The target is a bacterial hypervirulence associated TUDOR domain-containing protein: MKDFSTNTEVRWNWGEGHATGYIREKFTDRVVRDIDGTEVVRDADEENPAYLVEQDDGQEVLKSASELEKAET

The starting binder is an antibody Fv: VH: EVQLVESGGGLVQPGGSLRLSCAASGFTSDNPKMHWVRQAPGKGLEWVAAINLRRLTGYYADSVKGRFTISADTSKNTAYLQMNSLRAEDTAVYYCSRWESPIKLRVWGQGTLVTVSS VL: DIQMTQSPSSLSASVGDRVTITCRASQDIENRLAWYQQKPGKAPKLLIYSATSLQSGVPSRFSGSRSGTDFTLTISSLQPEDFATYYCQQNGGLPWTFGQGTKVEIK

The predicted pose of the binder on its target:
Amino acid sequence: MKDFSTNTEVRWNWGEGHATGYIREKFTDRVVRDIDGTEVVRDADEENPAYLVEQDDGQEVLKSASELEKAET
Amino acid sequence: EVQLVESGGGLVQPGGSLRLSCAASGFTSDNPKMHWVRQAPGKGLEWVAAINLRRLTGYYADSVKGRFTISADTSKNTAYLQMNSLRAEDTAVYYCSRWESPIKLRVWGQGTLVTVSS
Amino acid sequence: DIQMTQSPSSLSASVGDRVTITCRASQDIENRLAWYQQKPGKAPKLLIYSATSLQSGVPSRFSGSRSGTDFTLTISSLQPEDFATYYCQQNGGLPWTFGQGTKVEIK
Repeated sequence: MKDFSTNTEVRWNWGEGHATGYIREKFTDRVVRDIDGTEVVRDADEENPAYLVEQDDGQEVLKSASELEKAET
Repeated sequence: EVQLVESGGGLVQPGGSLRLSCAASGFTSDNPKMHWVRQAPGKGLEWVAAINLRRLTGYYADSVKGRFTISADTSKNTAYLQMNSLRAEDTAVYYCSRWESPIKLRVWGQGTLVTVSS
Repeated sequence: DIQMTQSPSSLSASVGDRVTITCRASQDIENRLAWYQQKPGKAPKLLIYSATSLQSGVPSRFSGSRSGTDFTLTISSLQPEDFATYYCQQNGGLPWTFGQGTKVEIK
């Protein structure tokens, strides 16, 4: 089980590499967000929570813990 | 009513510059993104640039990076696209676009034509 | 960058026909896909957002569906005003990318 604290930098697979952003909020139940014209849903639970992640341009994404890793510096 | 209006297009020689404006009115959401999308005559749609209206951070397509600069004056509800070192392949109708979340609508302006010709 | 492969590039159909247009994304984009209609000299008009959600004011003969990275726009019974060019667009990341378009012509 992955668990990330607020403001931790995380990464996820995107194309041939990774995208990155910062943890802003954790959810342990189903969550829905409207992100620049797309409704995004994650069916979160205690074993696989979901996170609201903010990228450098202020764009938000919603990702399950299983989709994320801590970013390497 | 929710509206975007582009202006500033015209005819310019290669190597020249133009500044496009995108005036917004009627938006009630605090959606942080505004986009520029262009369409060359008889061609499809190409994303050009975006600005985060909250942080005023710009992002650019590779084809325009280093030549174009996106900015905004939030007190005037207007975004700008400064286009420098223009090339013939920049000839297109330029649209601005923004999402209005309360009514779930992607708003587009009418477009402004930029022609880059010797 | 995420590539959107749209097919067909053009089609001819009669009023009343069922029309299907497809897009394939080069990677998983979840439901972050929109469909647009564009007529000559006009800006794109949003039909479908979030892959399957019908924009307010768009006739119910338009629908969107998703299977993995394959997306479909369907017009259940083509009307005279539906002759236009249609584009898919991913908005899961920047740069946005569009399919090359499908021109729907009268047969």

The site is largely acidic, spanning target residues Asp34 to Arg42 and Glu54 to Gln59, along with Trp14. Antibody residues carry HC (heavy chain) or LC (light chain) and are numbered sequentially along each chain; unprefixed residues are the target's. Every structure and outcome here reflects a computed view of the interface, not a laboratory measurement.

What does HC N52Y/R55H do, given that the asparagine only grazes Asp57 and Gly58, and the arginine Asp56?

It is expected to reduce affinity relative to the start. The mutant cannot be placed reliably on the target, so neither swap can be singled out.

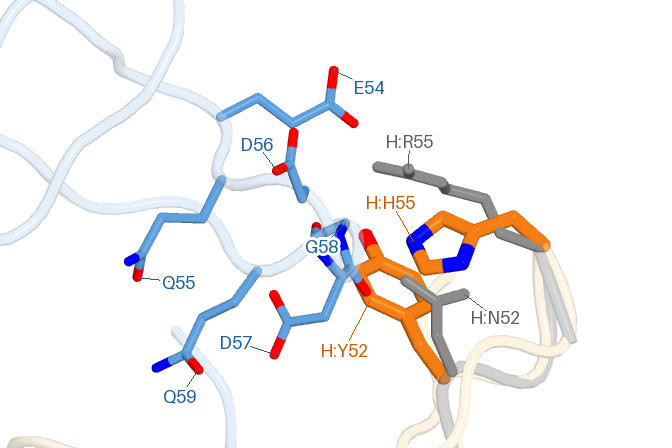
HC N52Y/R55H is overlaid on the earlier pose near Glu54 to Gln59, with old side chains gray, new ones orange and target residues blue. The close-ups each come from a single predicted structure, whose polar contacts are dashed; the text goes by what most predictions agree on, which may be fewer bonds.

How does HC W99L/LC E30D fare, when the tryptophan hydrogen-bonds to Asp34 and rests against Asp36 and Gly37, and the glutamate pairs with Arg42?

The pair is computed to be unfavorable and leaves the pose uncertain. Both replacements are smaller and may fall short of their partners.

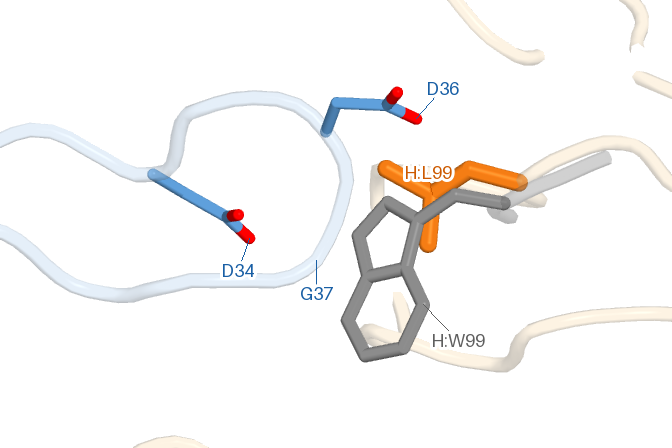
HC W99L is overlaid on the earlier pose beside Asp34, Asp36 and Gly37.

What about HC S101N/LC N31W, where the old residues hydrogen-bond to Asp34 and the Glu39 backbone, respectively?

Expected affinity falls, and no dependable pose emerges. Either larger side chain might disrupt a close polar fit.

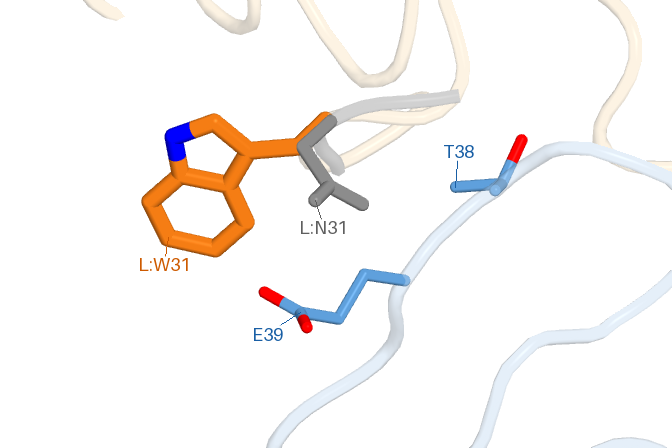
LC N31W is overlaid on the earlier pose near Thr38 and Glu39.

What comes of LC W96Y, replacing a tryptophan that just brushes Asp36?

This swap is expected to enhance affinity, and the mutant becomes the running best. Tyrosine lies against Asp36 and Gln59 and hydrogen-bonds to both, while HC Asn31 also gains a bond to Asp36. A ring tipped with a hydroxyl probably suits this polar spot.

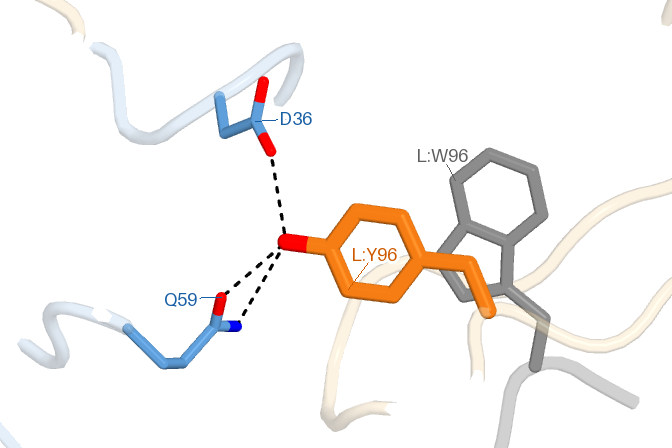
LC W96Y is shown with Asp36 and Gln59.

HC Lys33 rests against Asp36, so what happens with HC K33Y?

The swap is computed to be unfavorable. The antibody shifts, with tyrosine bonding to Glu9 and Thr20 and touching Asp56, and HC Lys104 loses its salt bridge to Asp34. The new contacts apparently do not repay the disruption.

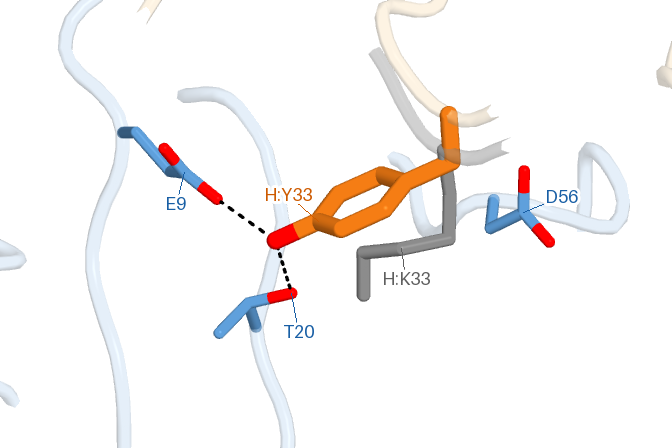
HC K33Y appears near Glu9, Thr20 and Asp56, with the old binder overlaid on the new pose.

What follows from LC E30Y/S50R, when the glutamate pairs with Arg42 and Lys63, and the serine meets Thr38 and the Glu39 backbone?

A large reduction in affinity is expected. The antibody sits differently, with tyrosine at Asp36 and arginine along Asp57 to Gln59. One or both original residues may help set its orientation.

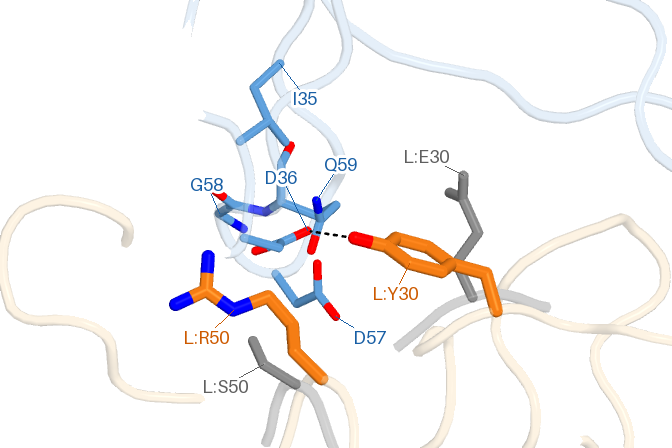
LC E30Y/S50R appears near Asp36, Asp57 and Gln59, with the old binder overlaid on the new pose.

How does LC G93N affect a position in faint contact with Trp14 and Gln59?

It is computed to be strongly unfavorable, with no reliable placement. Such faint contacts do not explain this, though the loop may need glycine's flexibility or small size.

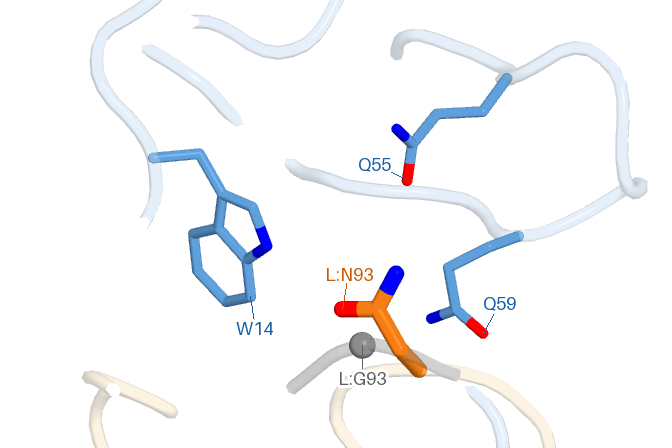
LC G93N is shown with Trp14, Gln55 and Gln59.

And LC N91R, where asparagine hydrogen-bonds to Thr38, the Asp36 backbone and, through its own backbone, Gln59?

This mutant is expected to reduce affinity. Arginine forms salt bridges with Asp56 and Asp57 in a different pose, suggesting that charge attraction cannot replace the original hydrogen bonds.

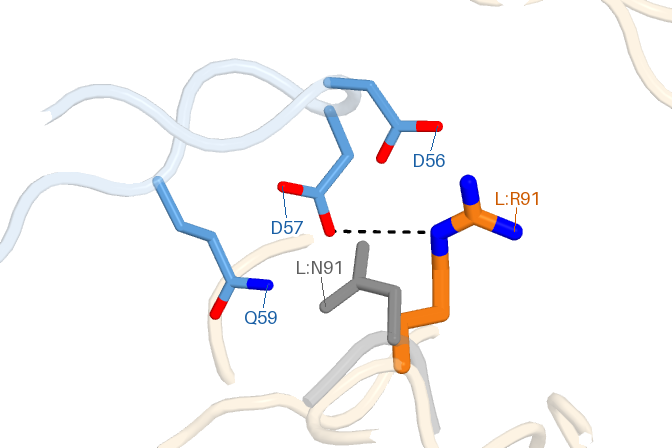
LC N91R appears near Asp56, Asp57 and Gln59, with the old binder overlaid on the new pose.

What does HC R55W do by removing a positive charge close to Arg24?

It is computed to be highly unfavorable. Tryptophan finds no lasting partner, the pose shifts, and HC Asn31 lets go of Asp36. Arginine may suit the acidic surroundings despite its like-charged neighbor.

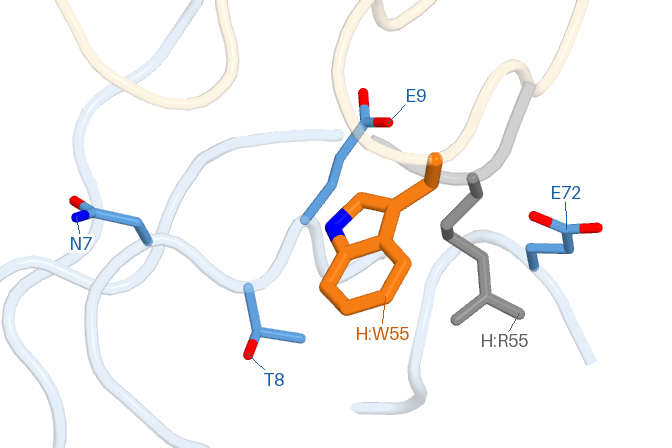
HC R55W appears near Asn7, Thr8, Glu9 and Glu72, with the old binder overlaid on the new pose.

Next door, what is the effect of HC R54L, whose arginine forms a salt bridge with Glu54?

Expected affinity is essentially unchanged, and the swap is not kept. Leucine makes no consistent contact, so that bridge seems to contribute little.

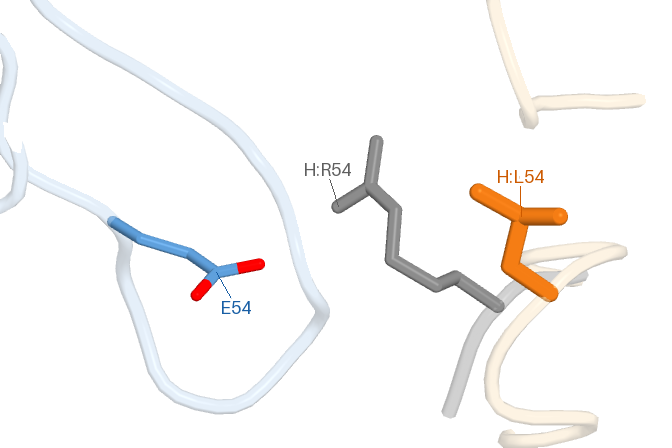
HC R54L is shown with Glu54.

How does HC L56G/LC R32F fare, when the leucine has no regular partner and the arginine touches Thr38 and bonds to the Glu60 backbone?

Computed to be favorable, the pair joins LC W96Y in the running best. Phenylalanine nestles against Ile35, Thr38 and Val40, while glycine stays unengaged. Covering this nonpolar patch is a plausible reason, but neither swap is tested alone.

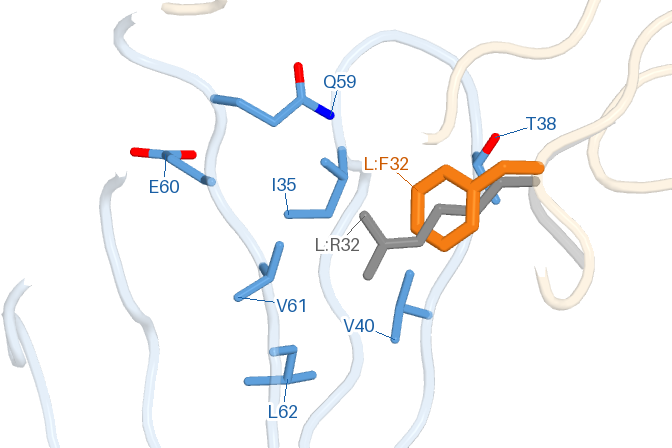
LC R32F is shown with Ile35, Thr38, Val40 and Gln59 to Leu62.

What does HC K33Y do in this background, where lysine touches Asp36 and hydrogen-bonds to Gln59?

Here it is expected to reduce affinity sharply. Tyrosine again bonds to Glu9 and Thr20, now in a different pose. The ring probably fits poorly in lysine's place.

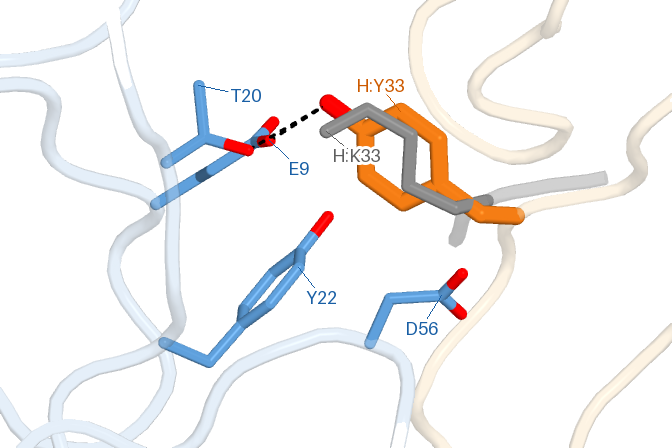
HC K33Y appears near Glu9, Thr20, Tyr22 and Asp56, with the old binder overlaid on the new pose.

What about HC Y59R, replacing a tyrosine that lies against Asp56 and Asp57 and bonds to their backbones?

The computed effect is strongly unfavorable. Arginine only skims Gln55 and Asp57. Although HC Lys33 gains a salt bridge to Asp36, HC His35 loses its bond to Asp36 and HC Trp99 its bond to Asp34. The ring may brace the wider interface.

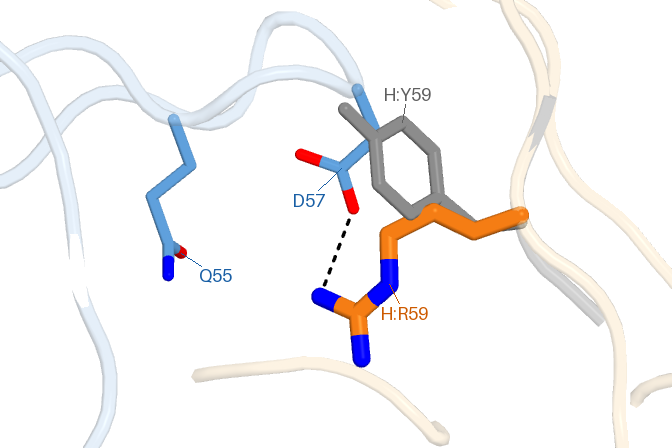
HC Y59R appears near Gln55 and Asp57, with the old binder overlaid on the new pose.

What happens when HC K33R keeps the charge of the lysine contacting Asp36 and Gln59?

Affinity is expected to drop. Arginine touches both residues and pairs with Asp57, but lacks the hydrogen bond to Gln59. With the tyrosine mutants, this suggests that lysine's shape matters, beyond its charge.

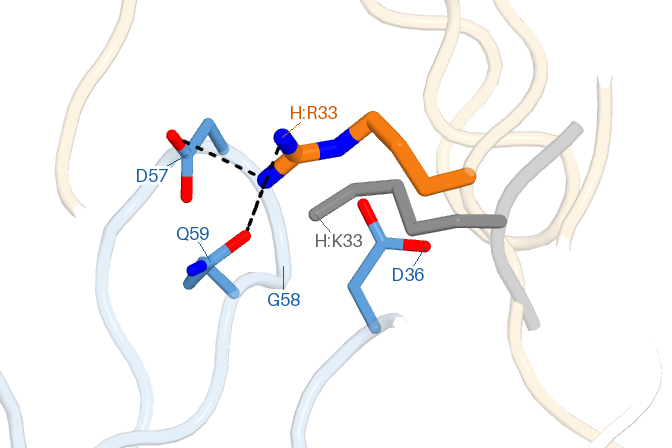
HC K33R is shown with Asp36, Asp57, Gly58 and Gln59.

What comes of HC N31L/LC G92K, where the asparagine hydrogen-bonds to Asp36 and the glycine grazes Trp14 and Gln59?

Together they are computed to be very unfavorable. Leucine loses hold of Asp36, while lysine leans on Trp14 and bonds through its backbone to Gln59. The missing Asp36 bond may be costly, though either swap could be responsible.

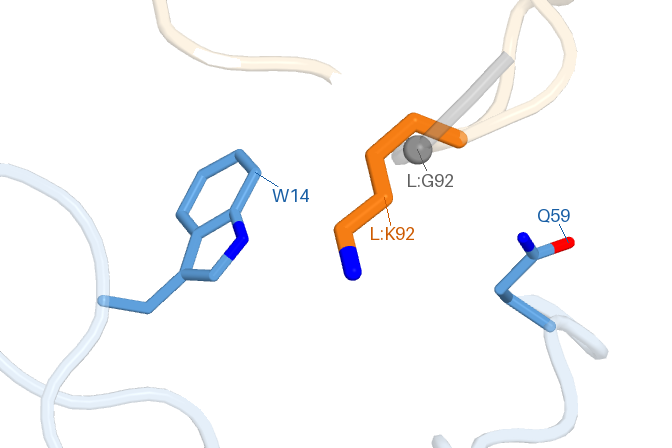
LC G92K is shown with Trp14 and Gln59.

How does LC L94I fare, given that leucine rests against Asp57?

It is expected to reduce affinity. Isoleucine hardly reaches Asp57, and LC Tyr96 loses its bond to Asp36. Branching nearer the backbone may unsettle the loop.

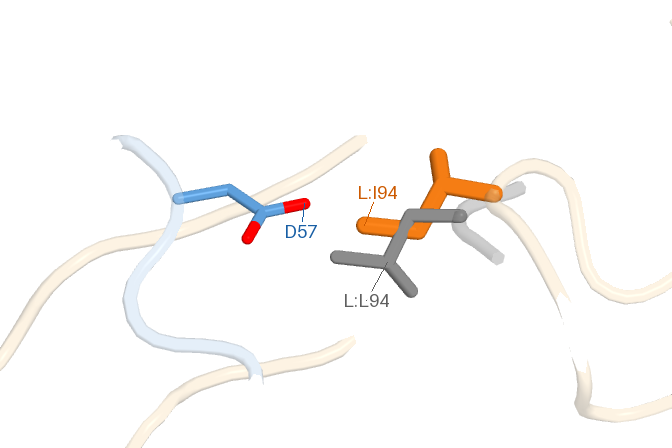
LC L94I is shown with Asp57.

What does LC G92A do at the glycine lightly touching Trp14 and Gln59?

The swap is computed to be favorable and is carried forward. Alanine only brushes Trp14, and LC Glu30 loses its bridge to Lys63, so the contacts do not explain the gain. The methyl group might steady the loop.

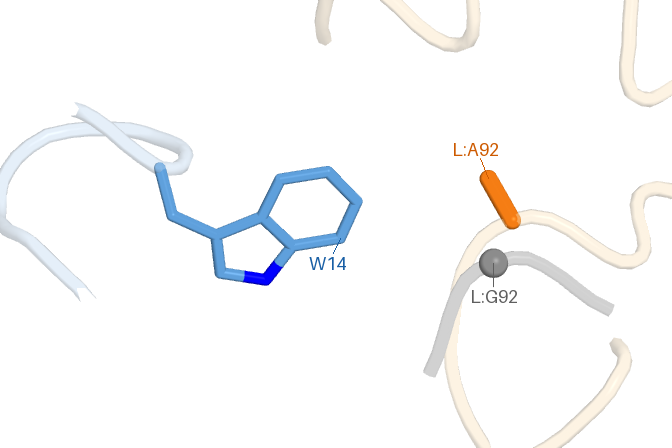
LC G92A is shown with Trp14.

Which design is best overall?

The one carrying HC L56G and LC R32F/G92A/W96Y, a set expected to enhance affinity greatly over the start, with a confidently predicted interface: VH: EVQLVESGGGLVQPGGSLRLSCAASGFTSDNPKMHWVRQAPGKGLEWVAAINLRRGTGYYADSVKGRFTISADTSKNTAYLQMNSLRAEDTAVYYCSRWESPIKLRVWGQGTLVTVSS VL: DIQMTQSPSSLSASVGDRVTITCRASQDIENFLAWYQQKPGKAPKLLIYSATSLQSGVPSRFSGSRSGTDFTLTISSLQPEDFATYYCQQNAGLPYTFGQGTKVEIK

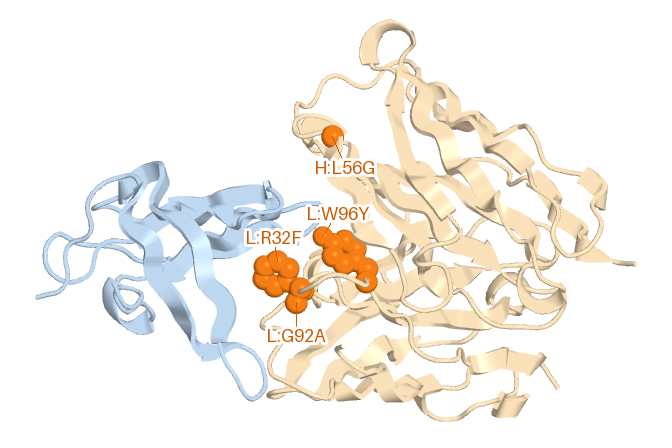
The whole complex shows the target in pale blue, the binder in pale orange and the changed side chains as orange spheres.

What does this target want from a binder?

The predictions favor surrounding Asp36 with hydrogen-bonding and basic side chains: HC Asn31, HC Lys33, HC His35, HC Arg106, LC Asn91 and LC Tyr96. HC Trp99 and HC Ser101 hold Asp34, while HC Tyr59 supplies a ring against Asp57. LC Phe32 covers Ile35, Thr38 and Val40, though it shares its credit with HC Gly56. Also favored are arginine at HC 55 and the sequence of small alanine, glycine and then leucine at LC 92 to 94.

They disfavor the aromatic swaps tried at HC 33 and HC 55, and even conservative swaps at HC 33 and LC 94. Nor does an acidic target welcome arginine everywhere: at HC 33, HC 59 and LC 91, it is predicted to do worse than a side chain that already fits.